# A nanobody against a DUF1456 family protein from Dyella

The target, a DUF1456 family protein from Dyella (possibly a single domain of it): MNYRQPPLNRAVNPMKMNWLWRLTCEVGYVGVDDVLSALNEAGIRVSRERALGWFKSEGEDGYFPLTIAELEQNLRALQSVRSGSLHATLSGIAGK

The starting nanobody, numbered sequentially along its chain: QVQLVESGGGLVQAGGSLRLSCAASGFTSSIFYTHWYRQAPGKEREWVAAITTLTGITHYADSVKGRFTISRDNAKNTVYLQMNSLKPEDTAVYYCNVKAGGLFRPREEYWGQGTQVTVSA

Modelled complex:
């Protein structure tokens, strides 16, 4: 079957991004310190305030919307640590 | 070191209400899942309700749906079980169970000592 489907053009609700992030962290047993450690191992600097903000909902003090790029960045950094590769970078894991 | 302290049990007449608390302390990891279980004399321990810490998703055993409500106060590391429309069948020792730990720390599971709930006819 080789017909094209039109692209699905659905904007991601920013409130849904932080909620999905929190759900993902619960499934993976990932806290903010785990995220900061994984990002640091990948050479990515993120302030604690920003990382804490990803765990907040819109309207809470300190809320910081998570972008799709940051979601991928965080998940790749966490995956790298879980694989046990101390020298793997986020970019080096991305195609595997 | 790690402590779970249940409180709020007691004797109540059928149709009454009680609110149980589970206060958690001494954890070095984030708490992700809190459950309530109960065990009546001569019966196996039975799951009652659960709440997730970060998203607040709740689940209930069929036998308590509509009567019990689980909730959380993350600032106090405390989970509550509001029990309404109590029946003699709800008589049991109620236990708090906490699952903690993360990707970089060992996963942990803990139980409290229990609090007695007795519902008289």
């Amino acid at each position: 079957m080789n017909y094209r489907q039109p692209p699905l053009n659905r904007a991601v609700n920013p409130m849904k991004m932080n909620w999905l992030w929190r759900l993902t962290c619960e499934v993976g047993y990932v806290g903010v310190d785990d995220v900061l450690s994984a990002l640091n191992e990948a050479g990515i600097r993120v302030s604690r305030e920003r990382a804490l903000g990803w765990f907040k909902s819109e309207g809470e003090d300190g809320y910081f919307p998570l972008t799709i790029a940051e979601l991928e960045q965080n998940l790749r950094a966490l995956q790298s640590v879980r694989s046990g590769s101390l020298h793997a970078t986020l970019s080096g894991i991305a195609g595997k | 070191q790690v402590q779970l302290v249940e409180s709020g049990g007691g004797l109540v007449q059928a149709g009454g209400s009680l609110r149980l608390s589970c206060a958690a302390s001494g954890f070095t990891s984030s708490i992700f899942y809190t459950h309530w279980y109960r065990q009546a004399p001569g019966k196996e321990r039975e799951w009652v309700a659960a709440i997730t810490t970060l998203t607040g998703i709740t689940h209930y055993a069929d036998s308590v749906k509509g009567r019990f409500t689980i909730s959380r106060d993350n600032a106090k590391n405390t989970v509550y079980l509001q029990m309404n429309s109590l029946k003699p069948e709800d008589t049991a020792v109620y236990y708090c169970n906490v699952k903690a730990g993360g990707l970089f720390r060992p996963r942990e599971e803990y139980w409290g000592q229990g609090t007695q709930v007795t519902v008289s006819a």

All structures and changes in binding described here come from computation, and none has been measured.

## The rim of the target's Tyr29 loop

Round 1 puts alanine in place of the binder's Tyr33 and proline in place of its Arg107. Carrying both, the binder is predicted to attach less firmly than the incumbent, the best design so far. In CDR1, Tyr33 hydrogen-bonds to the backbone of target Glu26, and it shares the target's Tyr29 as a packing partner with Arg107 of CDR3. The replacements have less reach, but the variant has no reliable pose to show which loss matters.

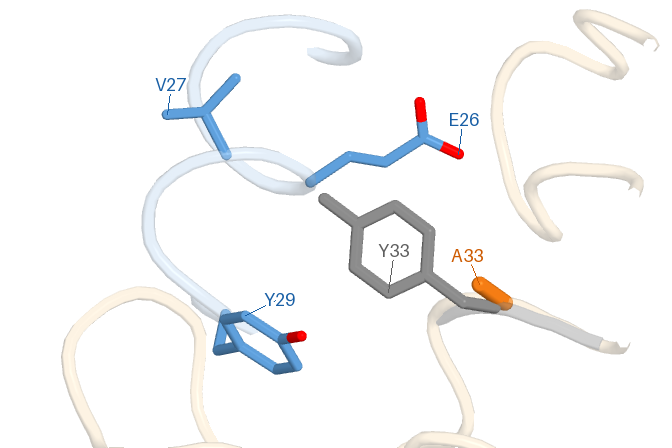
Alanine in place of Tyr33, overlaid on the earlier pose near Glu26 and Tyr29, with old side chains gray, new ones orange and target residues blue. Here and below, any dashes link polar atoms that lie close in one sampled model; only those that persist from model to model count as bonds in the text.

In the round 2 variant, with glycine in place of Ser30 and tyrosine in place of Phe32, predicted recognition is poorer than the incumbent's. Ser30 only grazes target Gly31, while Phe32 lies against Glu26 and the loop from Tyr29 to Gly31. An added hydroxyl or a more flexible CDR1 could be responsible, but the pose is uncertain.

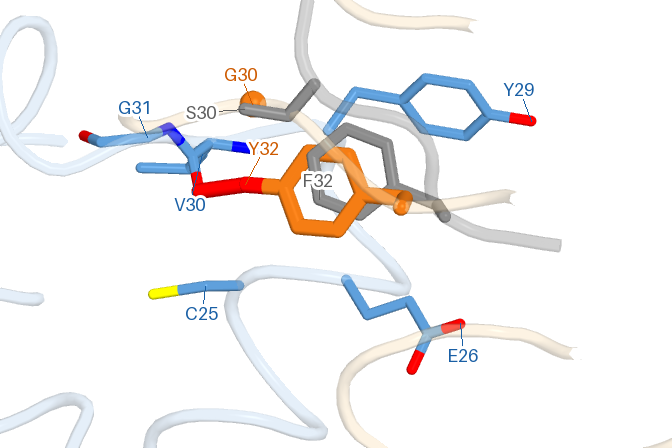
Tyrosine in place of Phe32 and glycine in place of Ser30, by target Glu26, Tyr29, Val30 and Gly31.

Round 3, lysine in place of Gly102, brings a loss of predicted affinity. This CDR3 glycine just brushes target Tyr29. No dependable pose emerges, though a side chain here may crowd the loop or restrict its backbone.

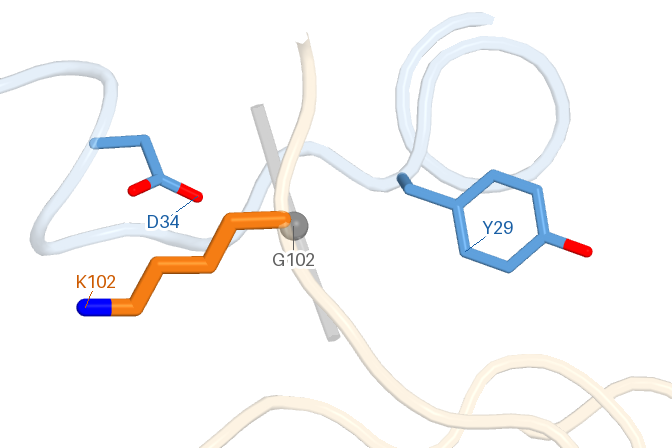
Lysine in place of Gly102, overlaid on the earlier pose near target Tyr29 and Asp34.

In round 4, isoleucine in place of Phe32 and aspartate in place of Arg107 leave the modelled hold looser than the incumbent's. Both original residues rest on target Tyr29, and the pair removes an aromatic ring and reverses a charge. Their effects cannot be separated, and the variant's placement is in doubt.

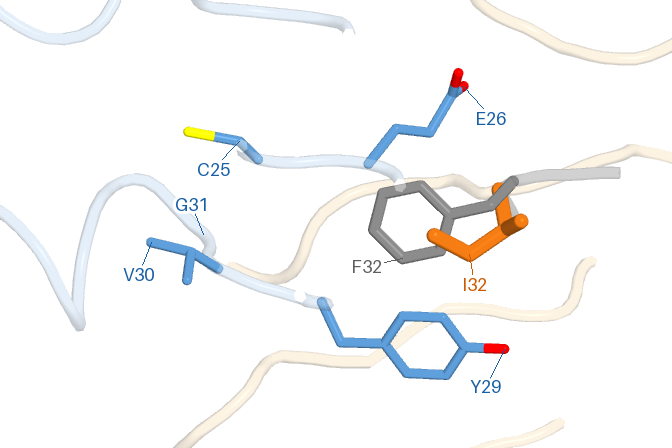
Isoleucine in place of Phe32, by target Glu26, Tyr29, Val30 and Gly31.

## Around the target's Glu26

Engineered into the incumbent in round 5, glycine in place of Thr53 and tryptophan in place of Thr55 loosen predicted binding. Both CDR2 threonines hydrogen-bond to target Glu26 through their backbones. Thr55 adds its hydroxyl and nestles against the helix bearing Trp19, Arg22 and Leu23. Tryptophan lacks that hydroxyl and may be too large, although the glycine could also contribute and the pose is unresolved.

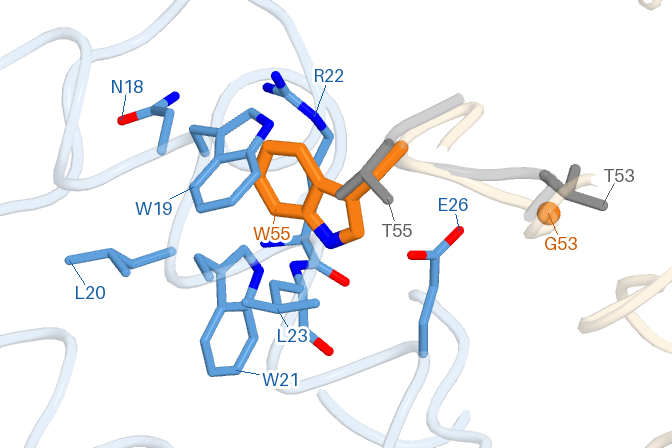
Tryptophan in place of Thr55 and glycine in place of Thr53, overlaid on the earlier pose near target Trp19, Arg22, Leu23 and Glu26.

Round 6 tests alanine in place of Tyr33 alone. Carrying it, the binder is expected to attach less firmly. No trustworthy pose is found, but a methyl group cannot reproduce the tyrosine's hydrogen bond to target Glu26 or its cover of Tyr29. This mutation could therefore account for round 1 without the proline. The starting design remains the incumbent.

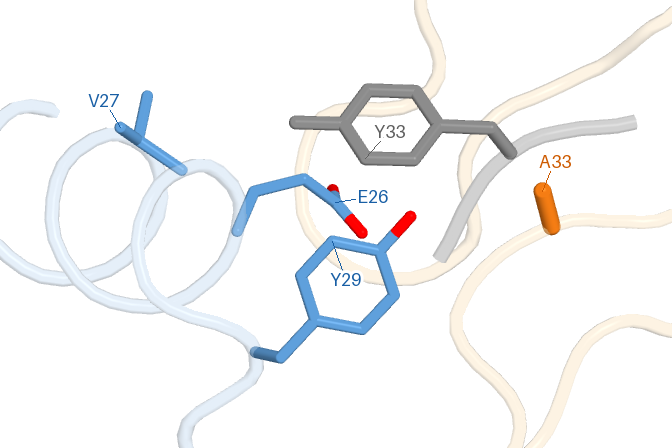
Alanine in place of Tyr33, by target Glu26, Val27 and Tyr29.

## CDR3 near the target's Asp34, CDR2 near its Glu26

In the round 7 variant, with arginine in place of Leu103, predicted recognition is greatly improved. The backbone-to-backbone hydrogen bond with target Tyr29 survives. The side chain leaves Leu78 and Arg82 to lie along Val30 and Asp34, and the residue's backbone now bonds to Asp34 as well. A long, positive side chain plausibly suits this acidic neighborhood, despite the like charge of target Arg82 nearby. The variant becomes the incumbent.

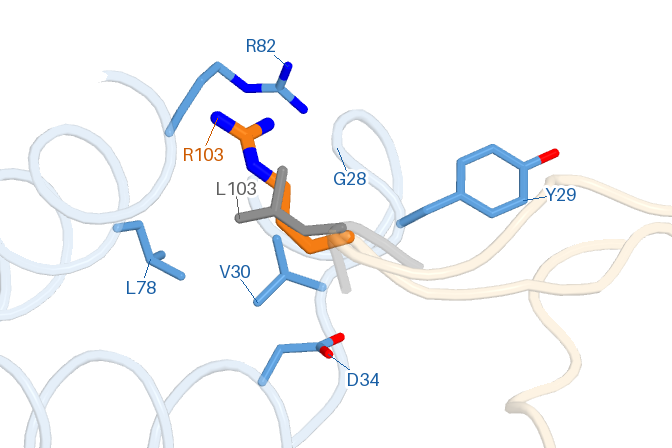
Arginine in place of Leu103, among target Tyr29, Val30, Asp34, Leu78 and Arg82.

Round 8, glutamate in place of Tyr33 with valine in place of Thr52, brings a large loss of predicted affinity. Both original residues touch and hydrogen-bond to target Glu26. The new glutamate may be repelled by it, and valine keeps threonine's bulk without its hydroxyl. With no credible pose, neither explanation can be singled out.

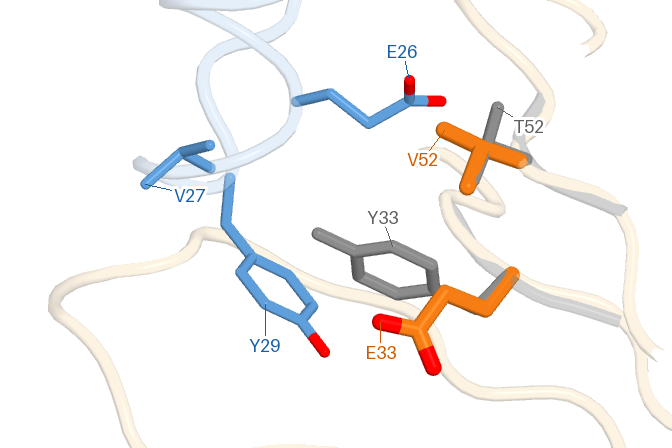
Glutamate in place of Tyr33 and valine in place of Thr52, overlaid on the earlier pose near target Glu26 and Tyr29.

In round 9, glycine in place of Thr52 leaves the modelled hold tighter. Position 52 gives up its hydrogen bond and now hardly meets target Glu26, while the binder's Thr55 gains packing against that residue and Phe32 loses it. Removing a branched side chain may let CDR2 settle more comfortably around the glutamate. The glycine is carried forward.

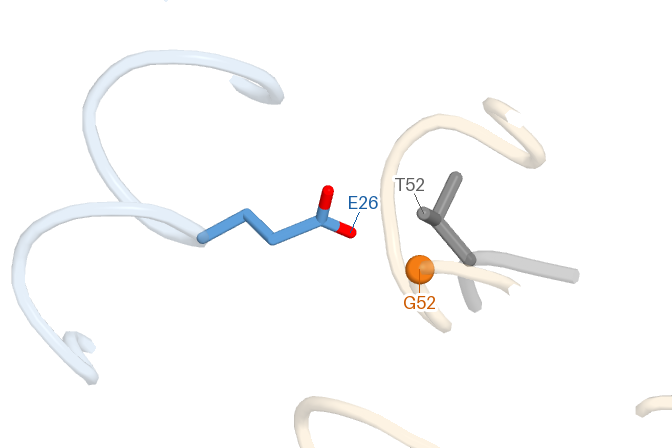
Glycine in place of Thr52, beside target Glu26.

Engineered into the incumbent in round 10, aspartate in place of Gly102 loosens predicted binding. It sets a negative charge close to target Asp34. The binder's Arg103 gains a salt bridge to Asp34 and a hydrogen bond to Ser37, but it comes away from Val30, and Phe104 stops packing against Asp34. Repulsion may contribute, yet lysine also fared worse here, which suggests that the position favors having no side chain.

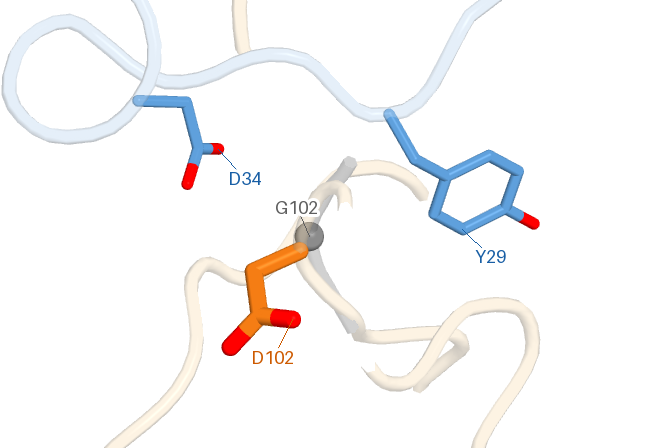
Aspartate in place of Gly102, near target Tyr29 and Asp34.

Round 11 puts serine in place of Thr53 and methionine in place of Leu54. Carrying both, the binder is predicted to attach more firmly. The backbone hydrogen bonds from these positions to target Arg22 and Glu26 persist. Methionine keeps leucine's packing on Cys25, Glu26 and Phe55, though not on Arg22. Elsewhere, the binder's Phe32 meets Gly31 and the backbone of Phe104 bonds to Asp34, while Arg103 loses its packing there. Unbranched side chains may fit the helix more easily, but the credit belongs to the pair, and both enter the incumbent.

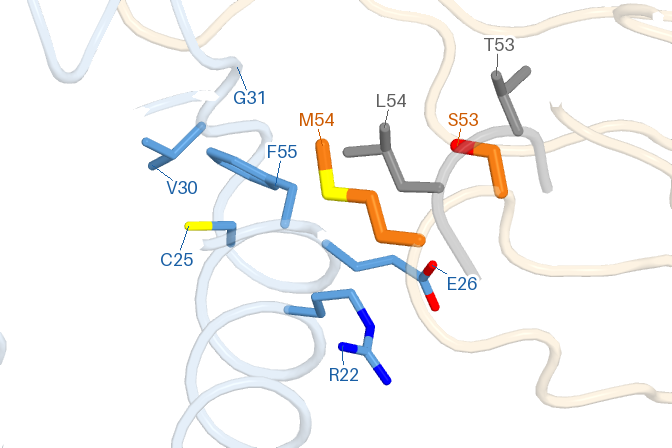
Methionine in place of Leu54 and serine in place of Thr53, by target Arg22, Cys25, Glu26 and Phe55.

## Both sides of the target's Tyr29 loop

In the round 12 variant, with valine in place of Phe32, predicted recognition is about equal to the incumbent's. Valine still reaches target Tyr29 but no longer Val30 or Gly31. The pose shifts, and new hydrogen bonds, from binder Ser30 to the backbone of target Val32 and from the backbone of binder Ala100 to Tyr29, may compensate. The ring appears dispensable in this background, although the incumbent keeps it.

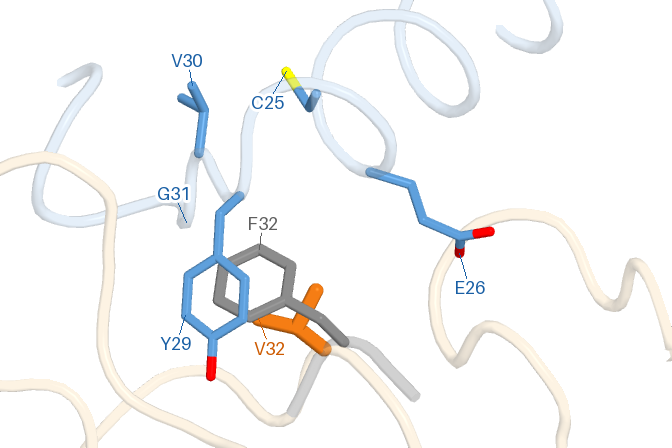
Valine in place of Phe32, by target Tyr29, Val30 and Gly31.

Round 13, lysine in place of Arg103, gives roughly the same predicted affinity. Lysine preserves the backbone bonds to target Tyr29 and Asp34 and the packing on Val30, and it also leans on Asp34. Length and positive charge seem to matter more than arginine's particular head group. Arginine stays.

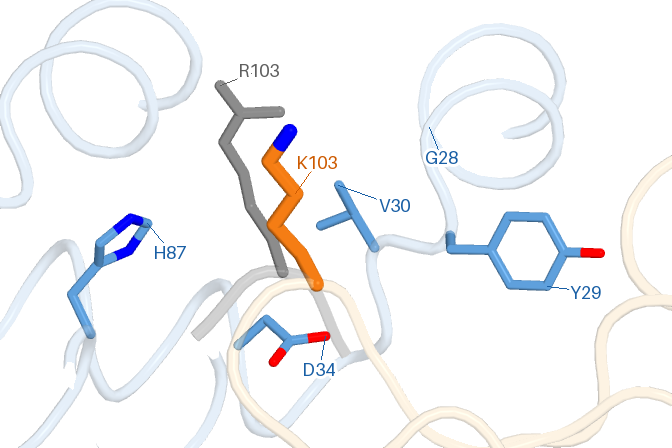
Lysine in place of Arg103, by target Tyr29, Val30 and Asp34.

In round 14, leucine in place of Arg103 leaves the modelled hold looser. This return to the original residue keeps both backbone bonds and touches target Asp34, but it loses Val30. The pose moves, and the binder's Phe104 gives up both its hydrogen bond and its packing at Asp34. The long, basic side chain may thus help to position its neighbor.

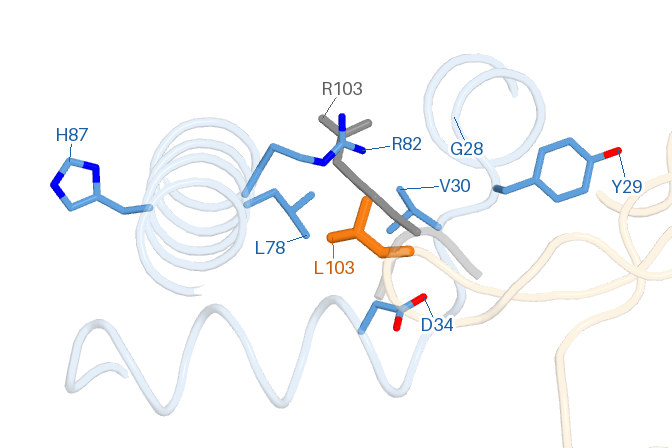
Leucine in place of Arg103, by target Tyr29, Val30, Asp34 and Leu78.

## The edges and nonpolar flanks of the site

Engineered into the incumbent in round 15, asparagine in place of Thr28 and isoleucine in place of Thr58 roughly preserve predicted binding. Thr28 in CDR1 only skims target Asp33, and neither its replacement nor either residue at CDR2 position 58 makes a lasting contact. Both positions seem peripheral, and neither mutation is kept.

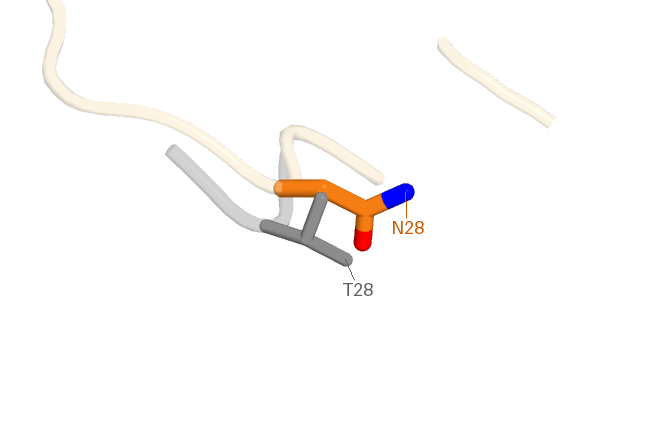
Asparagine in place of Thr28, with no target residue near enough to appear.

Round 16 puts leucine in place of Tyr33. Carrying it, the binder is expected to attach about as firmly as the incumbent, which stands. Leucine has no persistent contact with the target, so the tyrosine's links to Glu26 and Tyr29 vanish. The Ser30 and Ala100 hydrogen bonds of round 12 reappear, joined by one from binder Arg103 to the backbone of target Gly28, and these may make up the difference. Because alanine was tested in the starting design, the contrast could reflect either leucine's greater bulk or a more tolerant background.

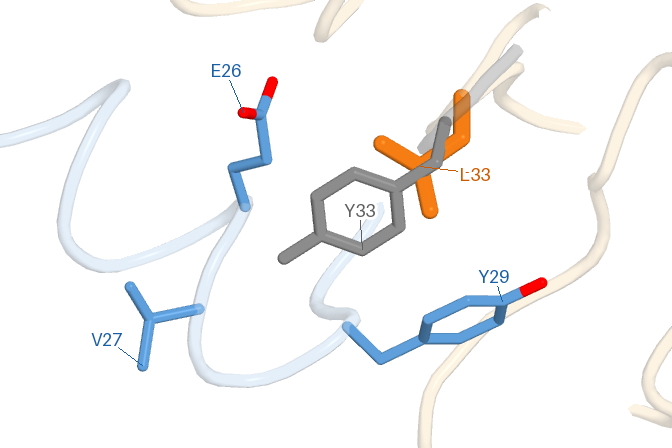
Leucine in place of Tyr33, near target Glu26, Val27 and Tyr29.

In the round 17 variant, with proline in place of Ile57, predicted recognition is far poorer. The CDR2 isoleucine rests on target Trp19, whereas proline meets Glu26 in a shifted pose. The binder's Tyr33 loses its grip on Glu26 and Tyr29, and new hydrogen bonds elsewhere do not compensate. Since round 16 tolerates a similar loss at position 33, the likelier causes are the missing Trp19 contact or a CDR2 backbone distorted by proline.

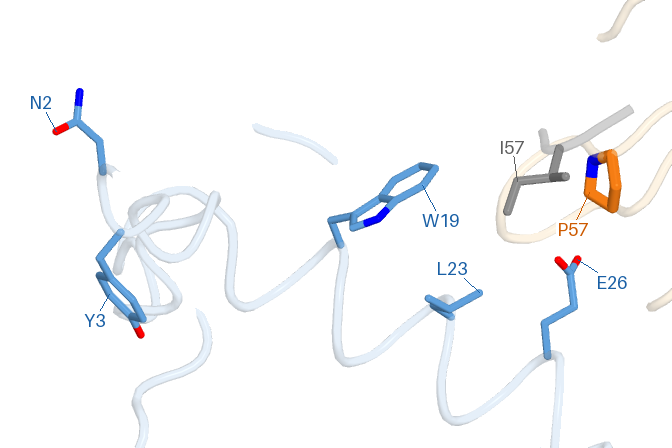
Proline in place of Ile57, by target Trp19, Leu23 and Glu26.

Round 18, histidine in place of Tyr33 with arginine in place of Phe104, brings a large loss of predicted affinity. Histidine still packs against target Glu26 and Tyr29, without the hydrogen bond. Phe104 bonds to Asp34 through its backbone and covers Leu78, Val81 and Gly84, but arginine finds no stable contact. The pose changes, and the binder's Arg103 lets go of Tyr29, Val30 and Asp34. A charge on this nonpolar patch is the more plausible culprit, though it is not tested alone.

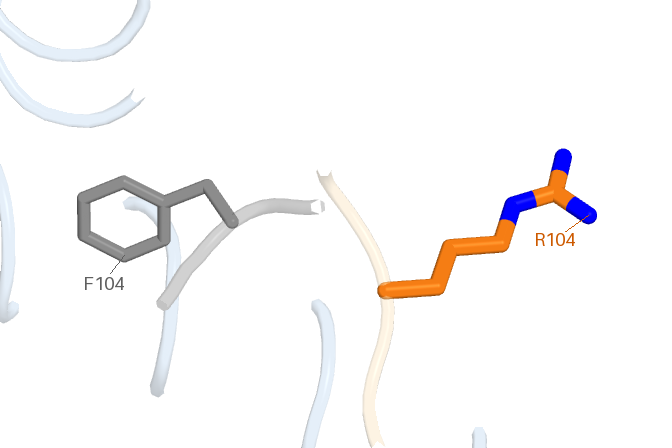
Arginine in place of Phe104, with the old binder overlaid on the new pose and no target residue near enough to appear.

## The assembled interface

The best design overall is that of round 11, with glycine in place of Thr52, serine in place of Thr53, methionine in place of Leu54 and arginine in place of Leu103. It is predicted to bind far better than the starting nanobody, and its interface is modelled with confidence.

Its sequence: QVQLVESGGGLVQAGGSLRLSCAASGFTSSIFYTHWYRQAPGKEREWVAAIGSMTGITHYADSVKGRFTISRDNAKNTVYLQMNSLKPEDTAVYYCNVKAGGRFRPREEYWGQGTQVTVSA

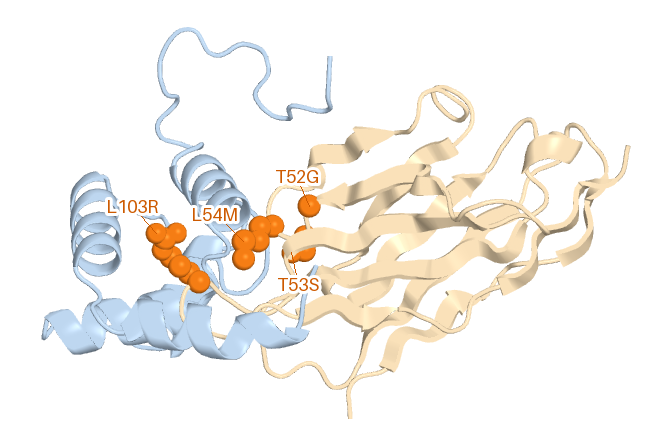
The whole complex, with the target pale blue, the binder pale orange and the side chains that differ from the start as orange spheres.

The predictions favor a binder that grips the target's Glu26 with CDR2 and its Tyr29 and Asp34 with CDR3, largely through backbone hydrogen bonds. In CDR2 they favor glycine at 52, serine and methionine together at 53 and 54, and keeping the hydroxyl of Thr55 on Glu26 and the nonpolar Ile57 on Trp19.

In CDR3 they favor glycine at 102, a long basic residue at 103, either arginine or lysine, and phenylalanine at 104 against the target's Leu78 and Val81. The binder's Pro106 and Arg107 extend the interface to target Leu90 and Ser91. In CDR1, Phe32 and Tyr33 cover Tyr29, but in the improved design valine at 32 or leucine at 33 serves about as well.

The predictions weigh against a charge of either sign at 102, leucine at 103, proline at 57 and, at least in the starting design, alanine at 33. On the weaker evidence of paired mutations, they also discourage an acid at 33 beside the target's Glu26, a bulky ring at 55 and a charged residue at 104.